Design review: a minibinder for a Brevundimonas acyl carrier protein

The target is an acyl carrier protein from an unclassified Brevundimonas, and the sequence used may be just one domain of it. Proteins of this family hold growing acyl chains during the synthesis of fatty acids and related molecules.

Target sequence: MSENPAERSLSLVTKVIASEFGVDASQITPATVAGDILGWDSFSHGSVILELENEIGTILPLERTLELQTVGELAQLIEEFLN

Starting binder, 79 residues: SVEADMEDLEAAIERARELEGGKASREDLKYLFATGARVADRVEEREERGELEESEKRRFERKLEELESLAFELYAERQ

Computed backbone of the complex, before any changes:
């Protein structure tokens, strides 16, 4: 087996954030918060979520994404929709 | 320019209002979010350089807040 759902979700979220903000994926960890990444505001948050929706093929619950603080928490949310 | 940024922001708001009550596409929402982010960044840059009057700043902030509210509402309507 190549990756379990938790690993796949973290990898996907990390890739999307790295691409959206032009940062190296190695700089992103599960503990990373929006304040650690230059340019991450409410508008760019929406862009990140839209790209994640495109990658997984489903609509994500907006209010739940707004309650999260870390990349790891976002990956956990995304994991729910990978299965 | 300041006026071009306000025009872009107002165009995005107008588009968001046209989409109310329907199902905005991912592309529609991406346009709204991208416009908001770009204008917000430019407003911040101008403020840092002392190139934005306080009344202009407040006008932009109100419009950005309006766009944010509309765009997030449209996102939620897709549920």
């Amino acid at each position: 087996m190549s990756e379990n759902p938790a690993e796949r979700s973290l990898s996907l979220v990390t890739k999307v954030i790295a691409s959206e903000f032009g940062v190296d994926a190695s700089q992103i960890t599960p503990a990373t918060v929006a304040g650690d990444i230059l340019g991450w505001d409410s508008f760019s948050h929406g862009s990140v979520i839209l790209e994640l929706e495109n990658e997984i093929g489903t609509i994500l619950p907006l209010e739940r994404t707004l309650e999260l603080q870390t990349v790891g928490e976002l990956a956990q949310l995304i994991e729910e929709f990978l299965n | 320019s300041v006026e071009a940024d306000m025009e872009d922001l107002e165009a995005a708001i107008e588009r968001a209002r046209e989409l109310e009550g329907g199902k905005a596409s991912r592309e529609d929402l991406k346009y709204l979010f991208a416009t908001g982010a770009r204008v917000a960044d430019r407003v911040e840059e101008r403020e840092e350089r002392g190139e934005l009057e306080e009344s202009e700043k407040r006008r932009f902030e109100r419009k950005l807040e309006e766009l944010e509210s509309l765009a997030f509402e449209l996102y939620a309507e897709r549920q």

The site is mostly helical. One stretch of the target runs from D41 through S42, F43, G46 and L50 to E53 and N54. A loop containing I59, L60 and P61 then leads to a second stretch with L62, E63 and L66. The starting binder faces this surface with its second and third helices and its C-terminal residue.

All structures and outcomes described here are model predictions, and none has been checked by experiment. Each mutant is made from the working design, meaning the best design so far, and is compared with it. Mutations always refer to the binder.

1. R26M changes an arginine in helix 2 that rests against target N54. Predicted affinity is essentially unchanged, and the working design stays as it is. Methionine makes the same contact, which suggests that an uncharged chain can serve as well as arginine at this edge of the site.

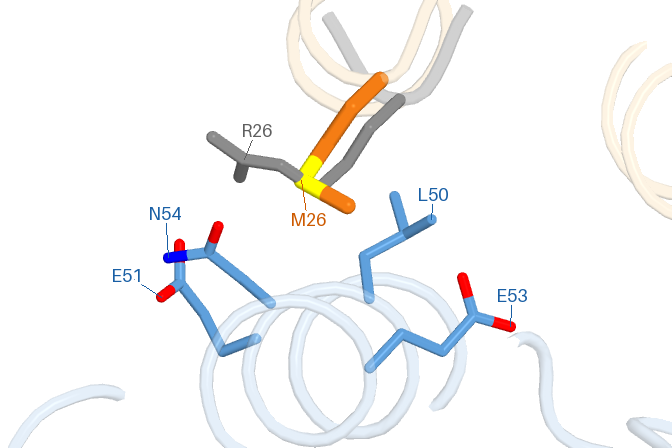
R26M near target L50, E51, E53 and N54, with the old side chain in gray, the new one in orange and the target's residues in blue. These views use one predicted model apiece and draw its polar contacts as dashes; the discussion ignores those that don't recur across predictions.

2. A76R places a long, basic side chain in helix 3, where the alanine has no consistent contact with the target. Predicted affinity stays level, so A76 is retained. The arginine lies against target E63 and forms a salt bridge with it, while binder F72 loses touch with target L66. The gain and loss may cancel, or the ion pair may be too exposed to water to contribute much.

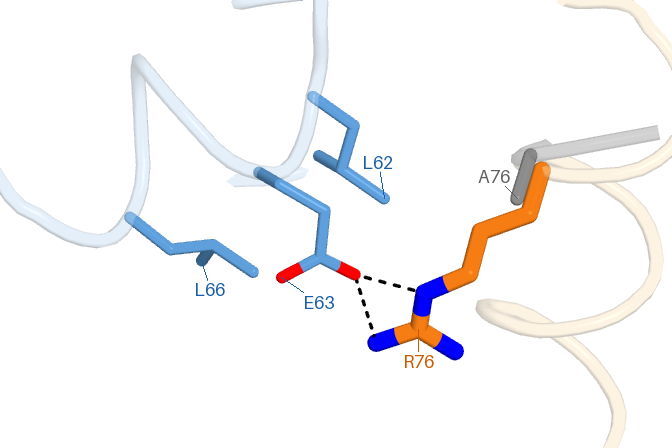
A76R with target L62, E63 and L66.

3. L67Y puts an aromatic ring in place of a helix 3 leucine that packs against target F43. The mutation has no clear effect on predicted affinity and is not adopted. Tyrosine also meets F43 but finds no further partner, so the extra bulk and the hydroxyl appear to be accommodated without being used.

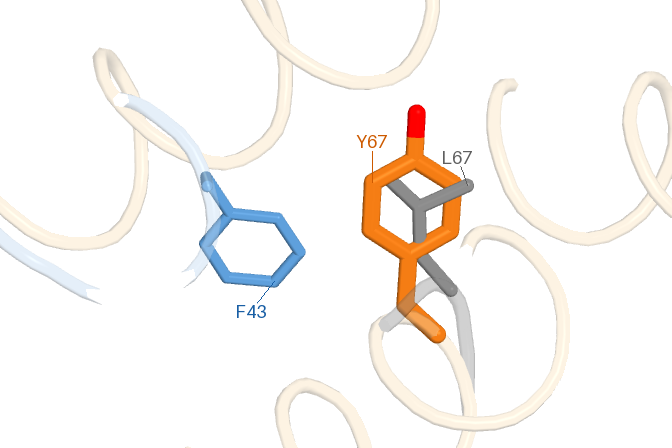
L67Y beside target F43.

4. L29I swaps a helix 2 leucine, in contact with target L50, for its β-branched isomer. Predicted affinity is about the same, and L29 stays. Isoleucine still sits against L50, and this hydrophobic contact seems able to take either shape.

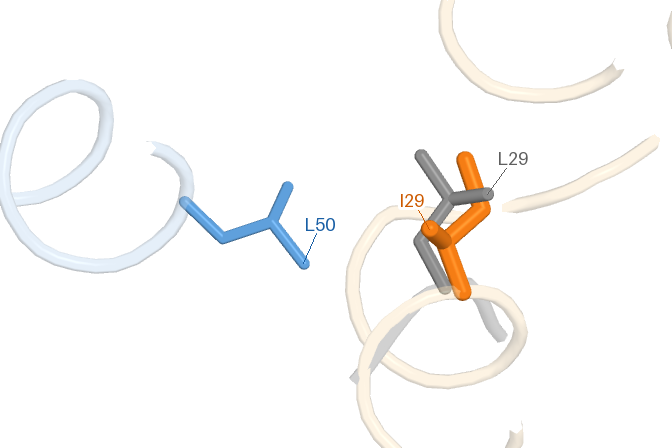
L29I beside target L50.

5. G36S adds a small polar side chain in helix 2, at a glycine that only grazes target F43. Predicted affinity falls sharply, and the mutant is set aside. It yields no reliable model of the complex, so there are no new contacts to inspect. One possibility is that a hydroxyl is poorly suited to the space beside the F43 ring, where it could lose access to water without finding a hydrogen-bond partner.

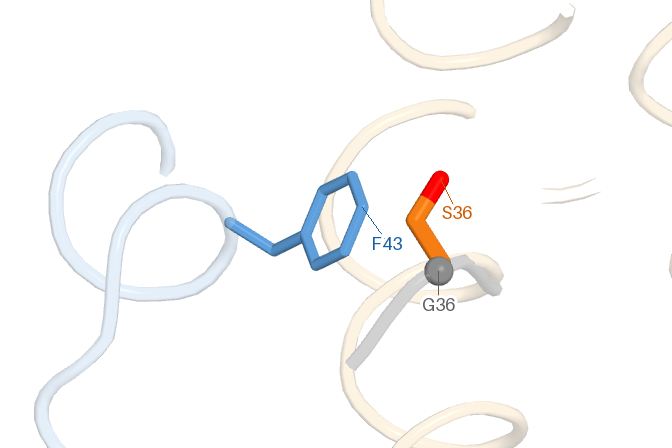
G36S with target F43.

6. R26A cuts the arginine that contacts target N54 back to a methyl group. Predicted affinity holds steady, and the working design keeps R26. Alanine no longer reaches N54 and only brushes target L50. Elsewhere, binder E68 stops packing against target S42, and binder F72 against target L66. Since these losses come at no evident cost, the long side chain at position 26 is probably dispensable.

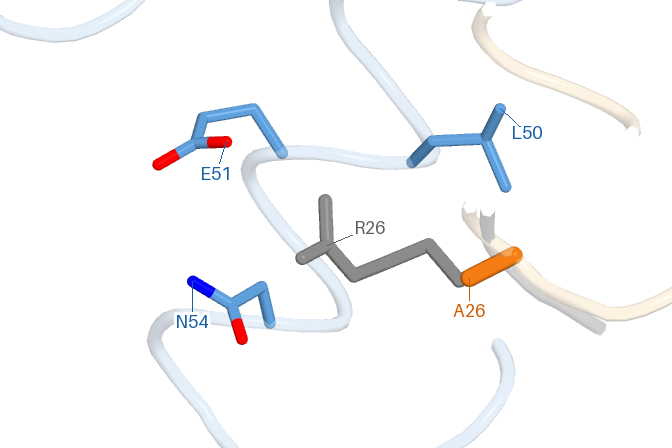
R26A near target L50, E51 and N54.

7. G36L/L64I alters two residues next to target F43: the glycine that skims it and a helix 3 leucine that packs on it. Predicted affinity is lower, and neither mutation is carried forward. Both new side chains contact F43, as does binder A40, and binder R26 now reaches target E53. However, binder L67 loses F43, and binder E68 loses its hydrogen bond and packing with target S42. The added bulk may push helix 3 out of its fit, although the two mutations cannot be separated. Leucine at position 36, in this pairing, costs less than serine did alone, so size is unlikely to be the whole explanation there.

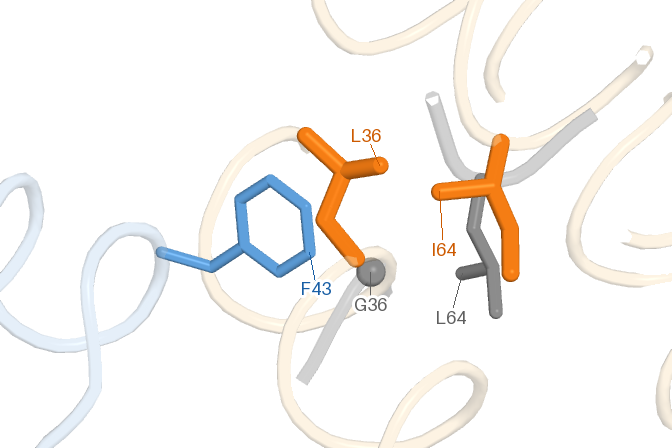
G36L and L64I around target F43.

8. E68F replaces a helix 3 glutamate that hydrogen-bonds to target S42 and packs against S42 and F43. Predicted affinity rises, and this mutant becomes the working design. Phenylalanine gives up the hydrogen bond but keeps the packing on both residues, while binder F72 trades its contact with target S42 for one with E63. An aromatic ring is probably a better neighbor for F43 than a carboxylate, which is costly to shield from water. Removing a negative charge may also help against this acidic target.

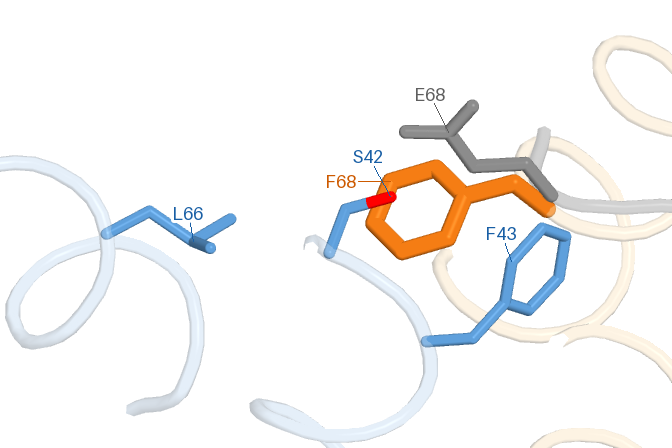
E68F with target S42, F43 and L66.

9. R78Y changes the arginine at the end of helix 3, which forms a salt bridge with target E53 and lies along I59. The mutation is expected to reduce affinity greatly and is dropped. The complex can no longer be modelled with confidence, so any reason is tentative. Tyrosine lacks both the charge that complements E53 and the flexible chain that fits beside I59.

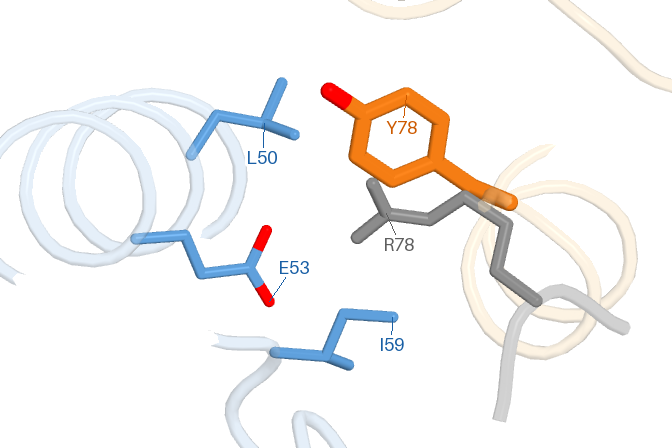
R78Y near target L50, E53 and I59.

10. S25T adds a methyl group to a loop serine just before helix 2, a residue with no lasting target contact. Predicted affinity shows no real change, and S25 remains. Threonine does not engage the target either, as might be expected of a conservative change outside the interface.

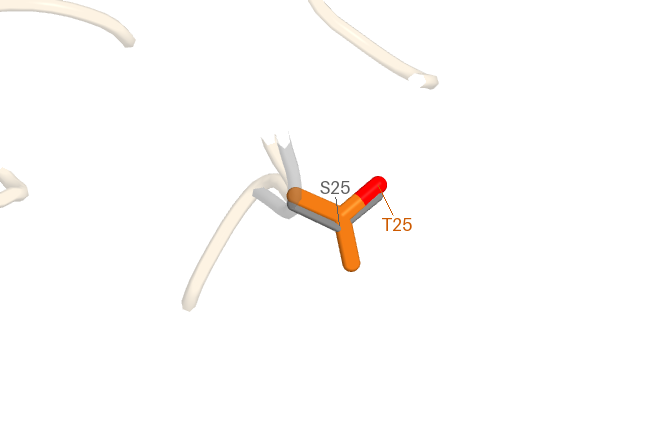
S25T, with no target residue close enough to be drawn.

11. R26L/F68L puts leucine at two interface positions. In the working design, R26 packs against target L50 and N54 and hydrogen-bonds to N54, while F68 covers target S42 and F43. Predicted affinity falls, so both residues are kept as they were. The leucines preserve the packing partners, but the hydrogen bond to N54 disappears and binder F72 loses target E63. Because position 26 has already tolerated methionine and alanine, loss of the aromatic ring at 68 is the likelier cause, though F68L is not tested alone.

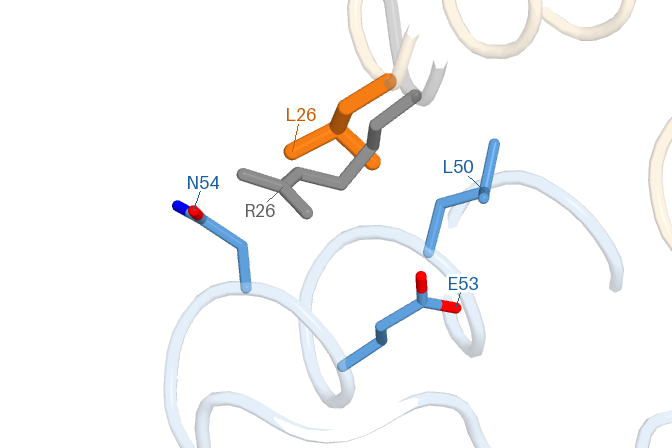
R26L, one of the two mutations, with target L50, E53 and N54.

12. Q79W replaces the C-terminal glutamine, which hydrogen-bonds to the backbone of target L60. Predicted affinity is much lower, and the working design retains Q79. Tryptophan spreads over target I59, L60, P61 and F81, but the hydrogen bond is gone. The broader contact evidently does not compensate, perhaps because the ring covers a backbone polar group without satisfying it, or disturbs how the binder's end sits on the loop.

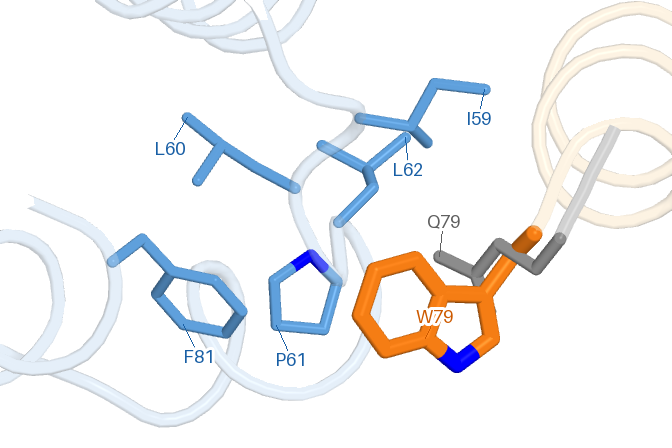
Q79W with target I59, L60, P61, L62 and F81.

13. R78P substitutes proline for the arginine that pairs with target E53 and touches I59. Predicted affinity falls steeply, and the mutation is discarded. Proline makes no stable contact with the target. Binder R26 leaves target N54 and forms a salt bridge with E53, without rescuing the result. Proline may distort the end of the helix, but tyrosine also fared badly here, which points to a need for arginine's combination of reach, packing and charge.

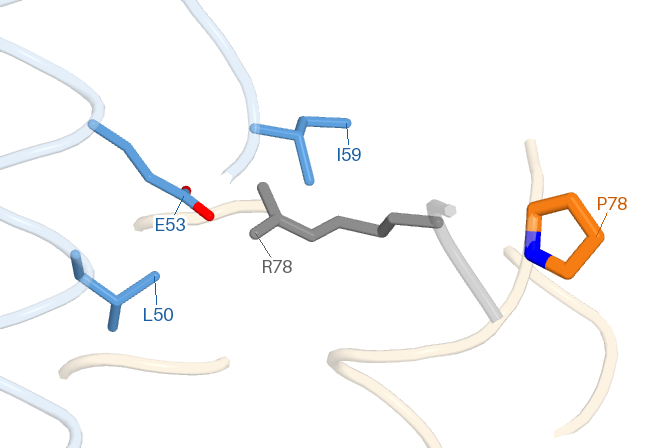
R78P near target L50, E53 and I59.

14. F33Y adds a hydroxyl to the helix 2 phenylalanine that lies across target F43, G46 and L50. This is expected to reduce affinity substantially, so F33 stays. Tyrosine touches the same residues, and the only loss is the packing of binder Y75 against target L60. The contacts alone hardly explain so large a drop. Plausibly the ring fits closely over G46, in a nonpolar spot with neither room nor a partner for a hydroxyl.

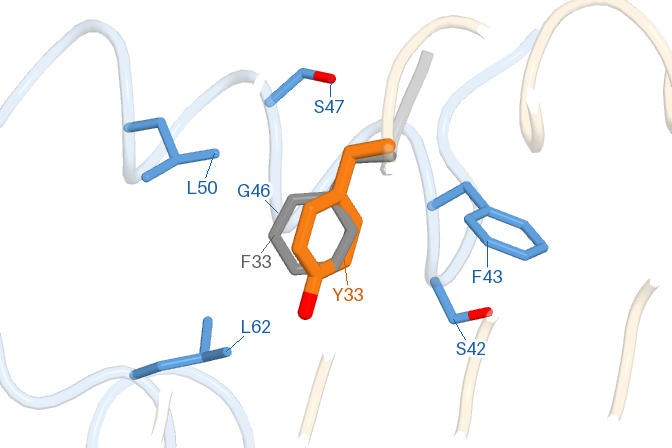
F33Y with target S42, F43, G46, S47, L50 and L62.

15. E53T/Y75H combines a loop mutation with one in helix 3. Binder E53, distinct from the target residue of the same name, makes no regular contact with the target. Y75 packs against target L50, E53, L60 and L62, and hydrogen-bonds to target E53 and the L60 backbone. Predicted affinity is higher, and both mutations enter the working design. Binder T53 remains off the interface. H75 keeps the hydrogen bonds and the L62 contact while shedding the other packing. A smaller polar ring may serve these partners with less crowding, but removing the loop's negative charge could also contribute, and neither mutation is tested separately.

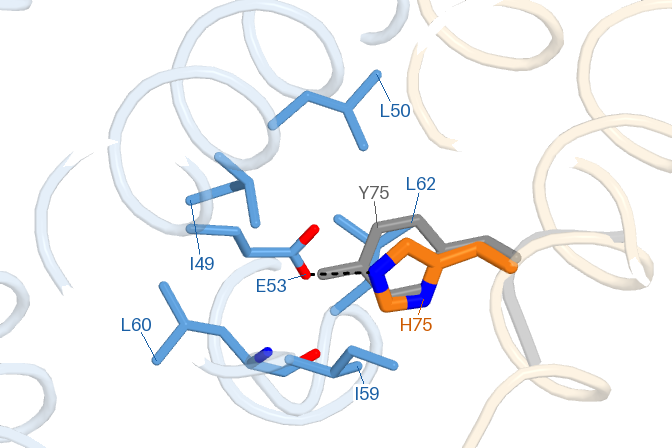
Y75H, one of the two mutations, with target I49, L50, E53, I59, L60 and L62.

16. R62A removes a helix 3 arginine that has no persistent contact with the target. Predicted affinity is much as before, and the mutation is not taken up. Alanine likewise touches nothing on the target, suggesting that a positive charge away from the interface matters little at this position.

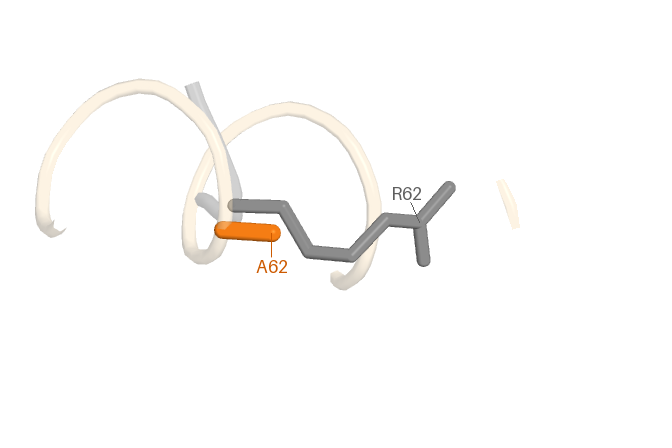
R62A, with no target residue near enough to be shown.

17. F72V shrinks a helix 3 phenylalanine that lies against target L62, E63 and L66. The mutation is expected to enhance affinity and joins the working design. Valine retains only the E63 contact, while binder Q79 gains packing against target I59. Lost hydrophobic contact does not itself explain an improvement. It may be that, with a phenylalanine one turn away at 68, a smaller residue lets the end of helix 3 settle better against the target loop.

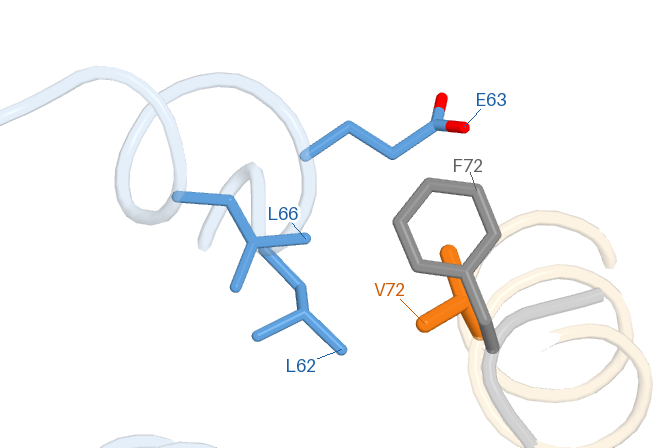
F72V with target L62, E63 and L66.

18. R26F/L64A enlarges the nonpolar surface at one position and trims it at another. R26 now forms a salt bridge with target E51 and packs against N54, and L64 contacts target F43. Predicted affinity is about level, leaving the working design unchanged. F26 rests on target L50 and N54 without the salt bridge, A64 still touches F43, and binder A37 gains contact with target F43 and S44. Binder R78 also loses its salt bridge to target E53. The new packing may offset these losses, and the result hints that R78 offers more than that ion pair alone.

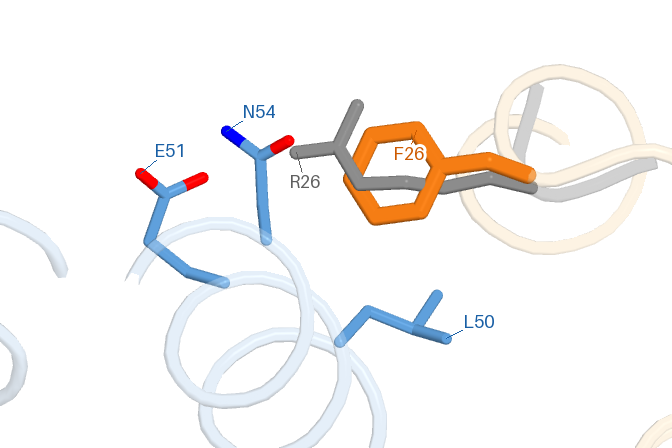
R26F, one of the two mutations, with target L50, E51 and N54.

The best design overall is mutant 17, which carries E53T/E68F/F72V/Y75H. Its predicted affinity is far higher than that of the starting binder, and its interface is modelled with confidence.

Final sequence: SVEADMEDLEAAIERARELEGGKASREDLKYLFATGARVADRVEEREERGELTESEKRRFERKLEELFSLAVELHAERQ

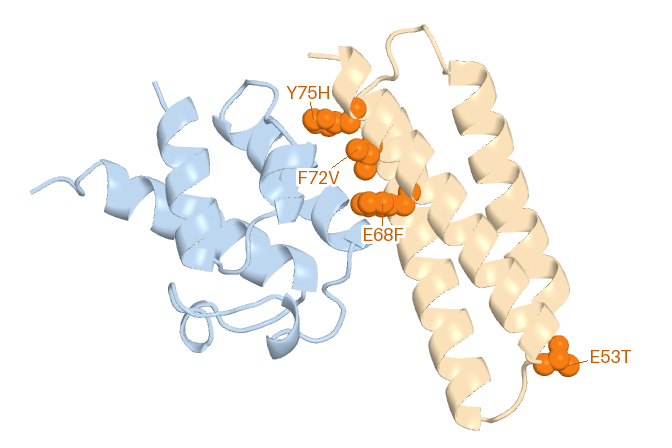
The final complex, with the target in pale blue, the binder in pale orange and the side chains that differ from the start as orange spheres.

The predictions favor a binder that covers the target's F43, G46 and L50 surface with nonpolar side chains. Binder F33 lies across this patch and, in the final design, also reaches target L62. F68 covers target S42 and F43 and extends to L66, and an aromatic ring there is preferred to glutamate and probably to leucine. Binder L29 and K30 meet target L50, while L64 and L67 flank F43. Positions 29 and 67 accept the hydrophobic or aromatic alternatives tried, and position 26 tolerates a range of sizes. Position 36 is best left as glycine on the evidence available.

At target E53 and the neighboring loop, the predictions favor specific polar partners. These are histidine at binder position 75, hydrogen-bonding to target E53 and the L60 backbone, arginine at 78 beside E53 and I59, and glutamine at 79, also bonding to the L60 backbone. The support for histidine comes only from its pairing with E53T. At position 72, facing target E63, valine is preferred to phenylalanine in the final context.

The changes to avoid, according to the predictions, are a hydroxyl at position 33 or 36, added bulk at 36 together with isoleucine at 64, tyrosine or proline at 78, and tryptophan at 79. Extra contact is not enough in itself: a new salt bridge to target E63 leaves predicted affinity flat, and a large ring on the target loop lowers it.